# Mutating a minibinder against a halobacterial CopG domain protein

The chemical problem at this site was to cover exposed nonpolar side chains on the target's helices while accommodating the charged and polar groups around them. The target was a ribbon-helix-helix CopG domain-containing protein from Halobacteria, and the binder was a 68-residue minibinder. All structures and effects reported here were computed rather than measured.

Target sequence: MTLTFEVSDRLYEAAQEWADRRLEEIDEAMETKVEQALLEIEHLVSQSHDVAFEVDGREIRYDPTAELAALLRRQAEESGLDESTVLKMHVDLYANTFLDEVTDEQKPPGTPSE

Starting binder: QSLEELIRLIRILEPYKKMYRMLEEDPEEFADDYDVDPAYKLVYSQIEIAMDKIESFLEEIEEEEEEQ

Folding the sequences together gives this model.
């Protein structure tokens, strides 16, 4: 099951600011912020240590684990929304809550630790 | 090991507690994009799942102590 949603304006703007400060492409900043949010919701119901998703501009495509897909399906049925909208709300809530904290954590891609 | 598991469960819960408090303190920032009522239901459901994990772990510890 592939879920697709557009990143909110607030998350996109935060990713732009983060990308500008680090001299990175917007796509890299988006991947970092979305990855953190997706891992958080996956850890609630599954044992995944990473998430695989695609970023195309503001569009995110993600294949959740079976555990998360079942949770999203149940929440979508209870709320009258579809699974993609439920997932988008989780990501947006996470981003709105943790924008400043996420920006303070520096993990540049491909930098070896020593 | 029991301490490490408890810390992991608390770390799963913390983001959802902050999300719930964010909705309580500033719902209008989120309401520009969504209806706030479904957002409260989603976060409450997440907190219940995380709390059930913590309660189950604590019940296991409590049962071990009482039966010894």
């Amino acid at each position: 099951m592939t879920l697709t949603f557009e990143v909110s304006d607030r998350l996109y703007e935060a990713a732009q600011e983060w990308a500008d400060r680090r001299l990175e492409e917007i796509d890299e900043a988006m991947e970092t912020k979305v990855e953190q949010a997706l891992l958080e919701i996956e850890h609630l119901v599954s044992q995944s240590h990473d998430v695989a998703f695609e970023v195309d501009g503001r569009e995110i495509r993600y294949d959740p684990t079976a555990e998360l897909a079942a949770l999203l399906r149940r929440q979508a049925e209870e709320s009258g929304l579809d699974e993609s909208t439920v997932l988008k709300m989780h990501v947006d809530l996470y981003a709105n809550t943790f924008l400043d904290e996420v920006t303070d954590e520096q993990k540049p891609p491909g930098t070896p630790s020593e | 090991q029991s301490l490490e598991e408890l810390i992991r469960l608390i770390r799963i819960l913390e983001p959802y507690k902050k999300m719930y408090r964010m909705l309580e303190e500033d719902p209008e920032e989120f309401a520009d994009d969504y209806d706030v009522d479904p957002a409260y239901k989603l976060v409450y459901s997440q907190i219940e799942i995380a709390m059930d994990k913590i309660e189950s772990f604590l019940e296991e510890i409590e049962e071990e102590e009482e039966e010894q």

Each step applied mutations to the current lead, the best design up to that point, and was compared with it. Mutated positions all belong to the binder.

## Step 1: I to M at position 12, S to E at 45

Checked in silico, this pair looked like a binder downgrade. I12, in the binder's first helix, had packed against target L44, and S45, in the second, had hydrogen-bonded to target Q75. The variant could not be placed reliably, leaving the cause unclear.

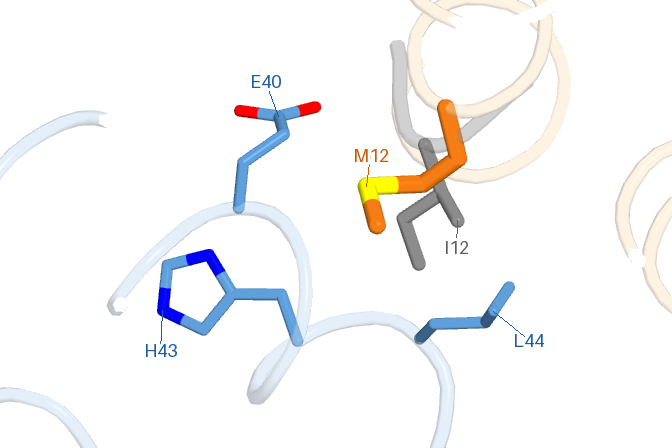
I to M at position 12, overlaid on the earlier pose near target E40, H43 and L44 (old side chain gray, new orange, target blue). Dashes in these pictures mark polar contacts in a single prediction; the text follows the consensus of the predictions, so the two can differ.

## Step 2: M to I at position 19, D to Y at 26

Binding was evaluated for these mutations, which were predicted to hurt it. First-helix M19 had rested on target L93, Y94 and T97, while loop residue D26 had no regular partner. No dependable complex emerged to explain the loss.

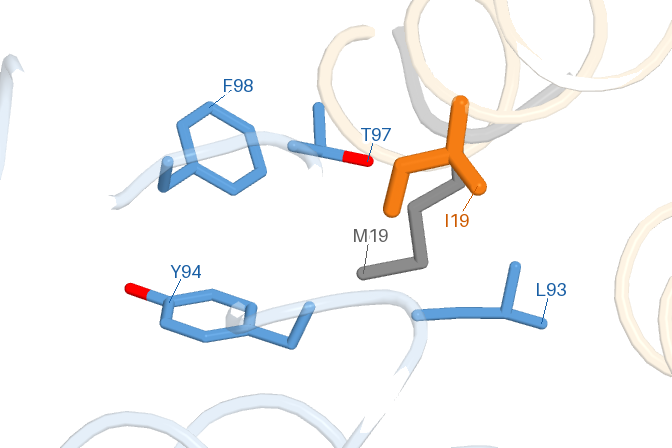
M to I at position 19, overlaid on the earlier pose near target L93, Y94, T97 and F98.

## Step 3: Y to V at position 16, K to G at 53

Against the target, this form was predicted to perform far worse than the current lead. Y16 and K53 had hydrogen-bonded to the backbone of target E40 and L44, respectively. Neither replacement side chain could do so, and glycine tends to destabilize helices, although the uncertain pose left both explanations tentative.

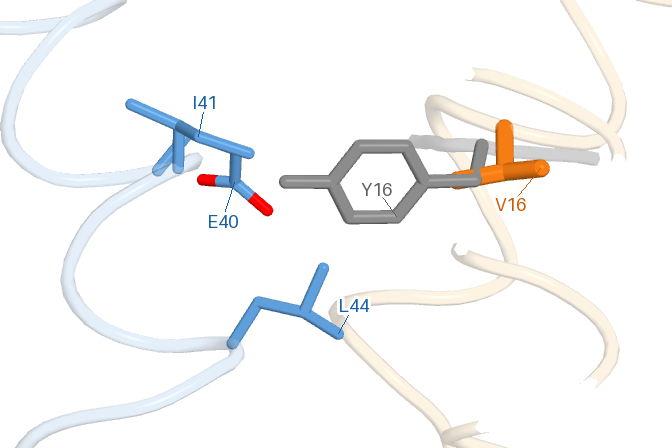
Y to V at position 16, overlaid on the earlier pose near target E40, I41 and L44.

## Step 4: P to T at position 15, F to Y at 30

In silico, this pair looked like an upgrade, and it was carried forward. Position 15 moved from target E40 and F98 to Y94, and loop position 30 from target M89, D92 and L93 to N96. Binder E5 and R8 also engaged target H43. Replacing proline restored a backbone amide hydrogen, which may have regularized the first helix, but the mutations were not tested apart.

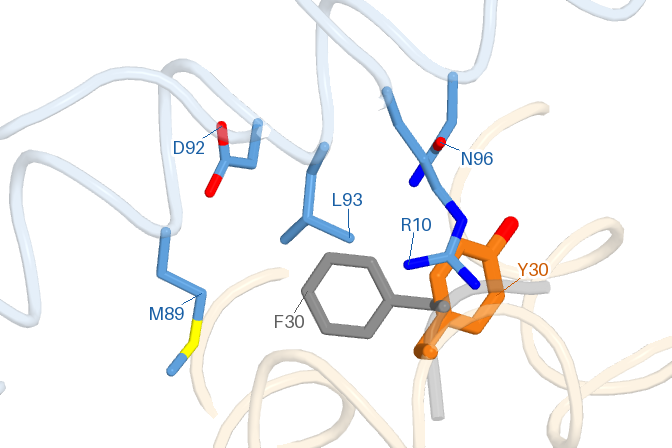
F to Y at position 30, with target R10, M89, D92, L93 and N96.

## Step 5: P to I at position 38, K to R at 53

These mutations helped modelled binding and were retained. I38, in the second helix, kept proline's contacts with target L81 and M89 and also reached S79, plausibly covering that largely nonpolar patch better. R53 still lay against target L44 and hydrogen-bonded to its backbone. Binder Y30 also gained hydrogen bonds to target L93 and N96.

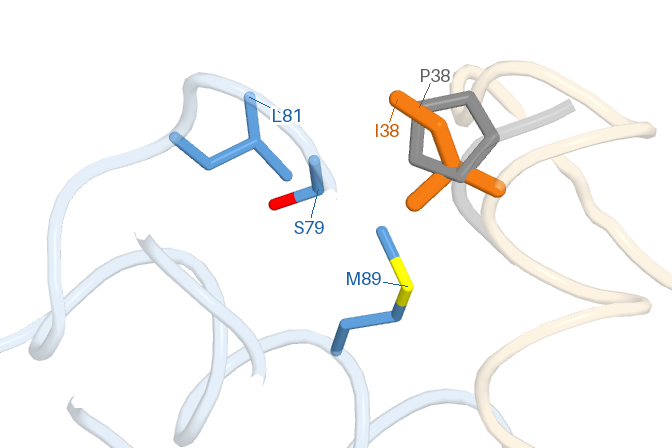
P to I at position 38, with target S79, L81 and M89.

## Step 6: E to S at position 5, Y to D at 34

This form was predicted to perform worse than the current lead. E5 had hydrogen-bonded to target H43, while loop residue Y34 had covered target M89 and D92 and hydrogen-bonded to K88 and D92. Neither replacement kept a stable contact. Both were probably too short, and aspartate would also be unwelcome beside acidic D92.

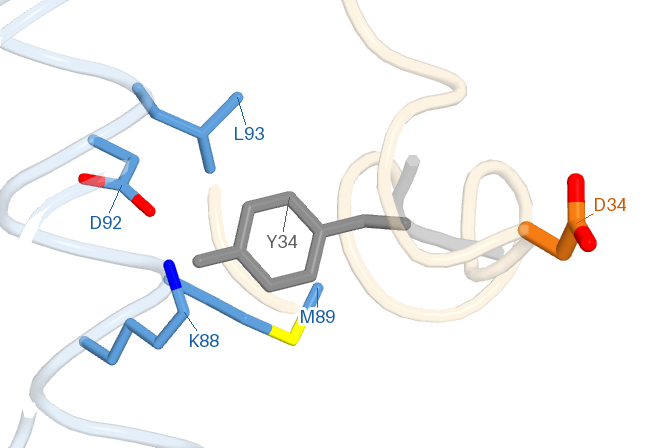
Y to D at position 34, with target K88, M89, D92 and L93.

## Step 7: Y to F at position 30, E to A at 62

Checked computationally, this pair looked like a downgrade. Y30 had hydrogen-bonded to target L93, N96 and T97, whereas F30 merely rested on N96. Position 62 had no lasting target contact in either form, so the missing hydroxyl was the likelier cause.

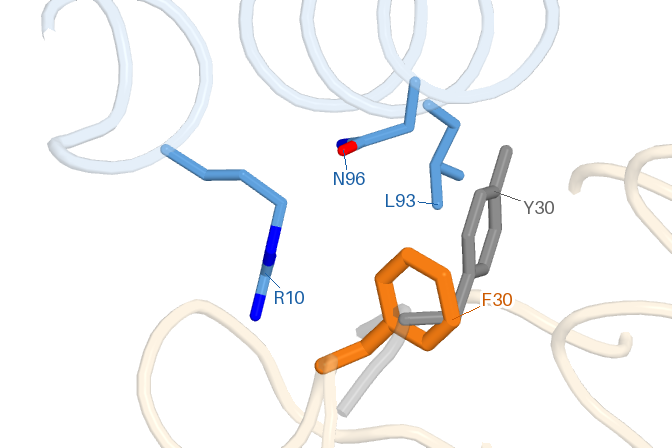
Y to F at position 30, with the old binder overlaid on the new pose near target R10, L93 and N96.

## Step 8: I to H at position 12, Y to V at 16

These mutations hurt predicted binding. H12 kept the contact with target L44 and hydrogen-bonded to E40, but lost isoleucine's packing on H43. Y16 had grazed target I41, L44 and H90, and V16 lost even that. A new polar bond apparently did not compensate for poorer nonpolar coverage.

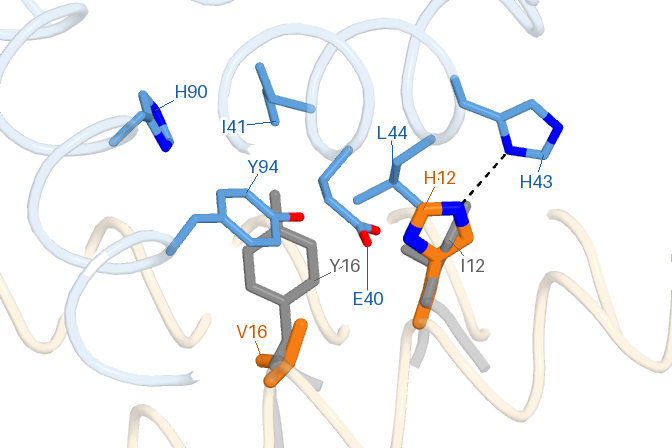
I to H at position 12 and Y to V at 16, with target E40, I41, H43, L44, H90 and Y94.

## Step 9: R to K at position 8, Y to F at 30, A to L at 50

The triple mutant was predicted to perform far worse than the current lead. K8 still touched target H43, and second-helix L50 still touched target L44, while F30 kept packing on target L93 but lost tyrosine's hydrogen bonds. The drop exceeded that in step 7, so crowding by leucine or the change at position 8 may have added to it.

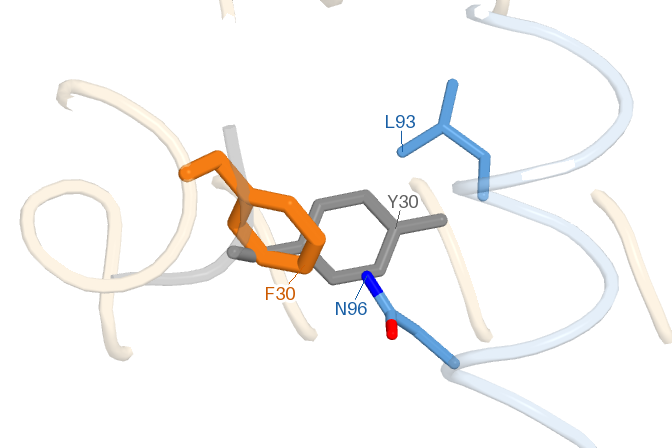
Y to F at position 30, with the old binder overlaid on the new pose near target L93 and N96.

## Step 10: D to Y at position 32, A to W at 50

In silico, this pair looked like a major downgrade. Loop residue D32 had lain against target R10, and A50 against target L44. No trustworthy pose was obtained. Together with step 9, the result suggested that position 50 had little room for bulk.

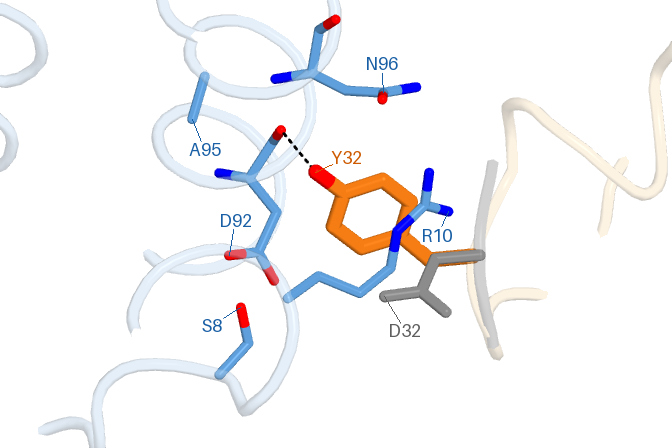
D to Y at position 32, with target S8, R10, D92, A95 and N96.

## Step 11: L to Q at position 42, V to A at 43

These second-helix mutations hurt predicted binding severely. L42 had packed on target M89 and H90. Q42 hydrogen-bonded to H90 and the backbone of target V86 but lost M89, and A43 gave up a faint contact with target L93. The new bonds probably could not repay the cost of burying a polar amide in place of leucine.

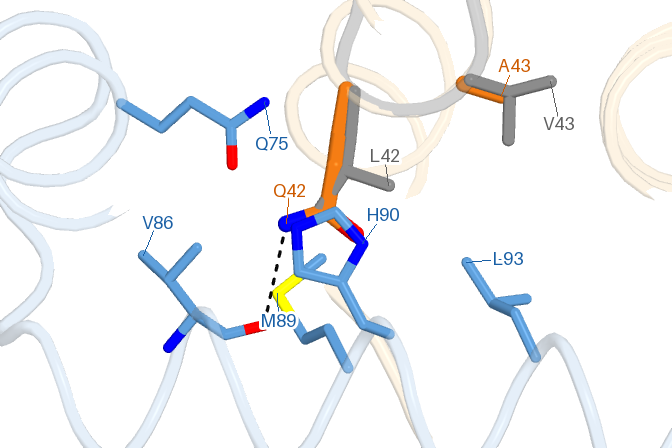
L to Q at position 42 and V to A at 43, with target Q75, V86, M89, H90 and L93.

## Step 12: E to P at position 29, A to T at 31, V to I at 43

This form was expected to bind less well than the current lead. P29 traded a backbone hydrogen bond to target R10 for packing. T31 lost a marginal contact with target L93, while I43 packed on it more fully. Binder Y30 lost its bonds to target L93 and T97, suggesting that the neighboring mutations had disturbed the loop.

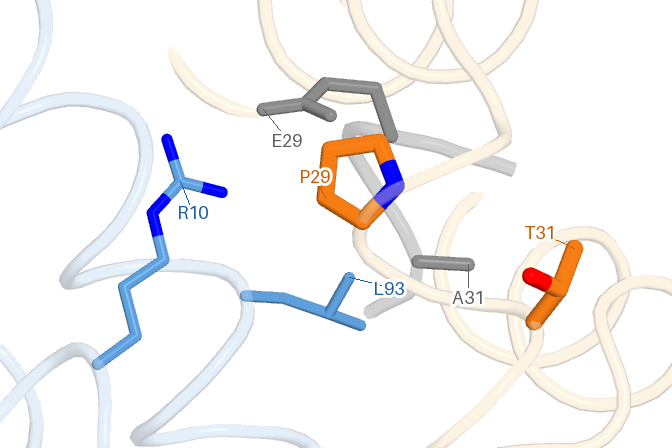
E to P at position 29 and A to T at 31, with target R10 and L93.

## Step 13: L to F at position 9, M to I at 19

Checked in silico, this pair looked like an upgrade, and it became the current lead. L9 had only brushed target L44, whereas the larger F9 packed on both H43 and L44. I19 kept methionine's partners, target L93, Y94 and T97, and binder R8 gained a salt bridge to target E40. The aromatic ring was the likelier contributor, since I19 had also appeared in the unfavorable step 2.

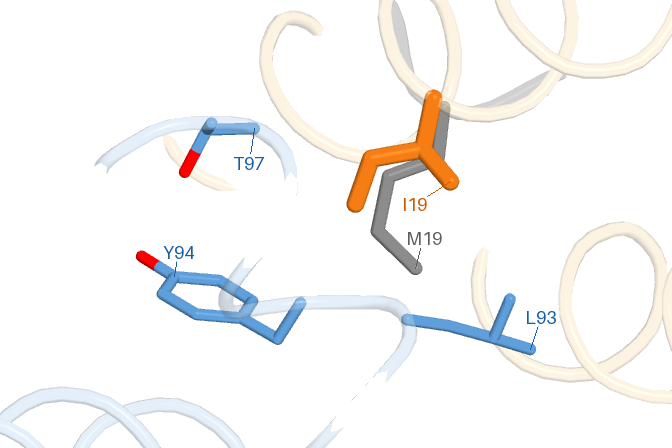
M to I at position 19, with target L93, Y94 and T97.

## Step 14: D to K at position 32, S to D at 45, D to R at 52

These mutations helped predicted binding and were kept. K32 made no steady contact but removed a negative charge near target D92. Position 45, previously skimming target L71 and Q75, formed a salt bridge with R74, albeit close to acidic E78. Position 52 stayed out of contact. Better charge matching was a plausible explanation, though no mutation was isolated.

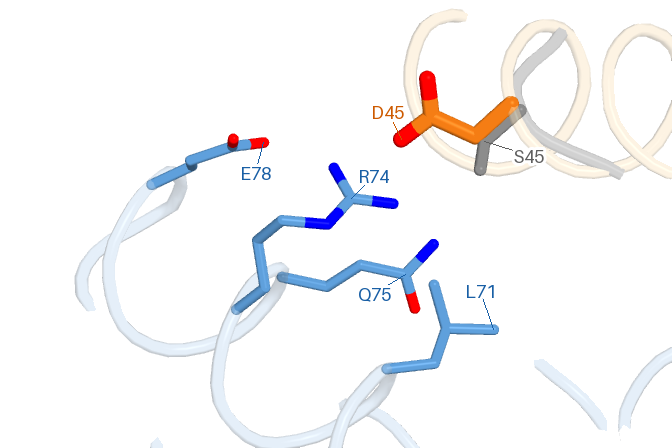
S to D at position 45, with target L71, R74, Q75 and E78.

## Step 15: E to A at position 4, D to Y at 26, E to Q at 67

This form was predicted to perform on a par with the current lead, which stayed in place. Y26 newly touched target S113, near the chain's end, while positions 4 and 67 remained unengaged. Small gains and losses elsewhere may have cancelled.

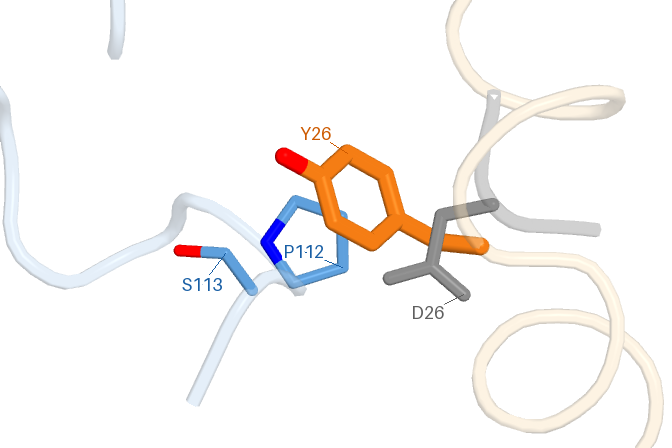
D to Y at position 26, with target P112 and S113.

## Step 16: E to A at position 4, E to Q at 67

In silico, this pair looked like a wash and was not retained. Neither position had a regular target partner before or after. Comparison with step 15 indicated that Y26 had added little.

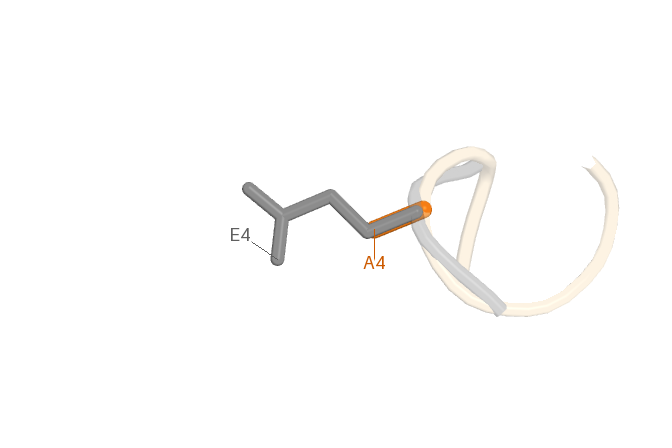
E to A at position 4, with no target residue close enough to be drawn.

## The final design and what the predictions favored

The best design came from step 14 and combined the mutations of steps 4, 5, 13 and 14. Its interface was modelled with confidence, and it was predicted to bind far better than the starting binder.

Final binder: QSLEELIRFIRILETYKKIYRMLEEDPEEYAKDYDVDIAYKLVYDQIEIAMRRIESFLEEIEEEEEEQ

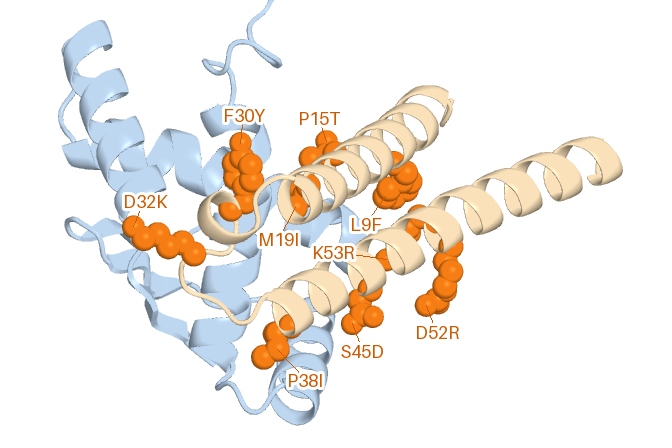
The final complex, with the target pale blue, the binder pale orange and side chains that differ from the start as orange spheres.

The predictions favored nonpolar coverage of the target's helices. Binder F9, I12, Y16 and I49 surrounded target L44, binder T15 and I19 lay on target Y94 and T97, and binder I38 and L42 covered target M89. The binder's loop was best served by tyrosines, which combine packing with hydrogen bonding: Y30 at target N96 and D100, and Y34 at target M89 and D92. Around these, the favored design paired opposite charges, with binder R8, E29 and D45 meeting target E40, R10 and R74, respectively, while binder R53 bonded to the backbone of target L44 and V45.

The predictions argued against polar residues at binder positions 12 and 42, small ones at 16, 34 and 53, bulk at 50, loss of the hydroxyl at 30 and acidic groups near target D92. Because mutations were made in groups, these preferences remained inferences.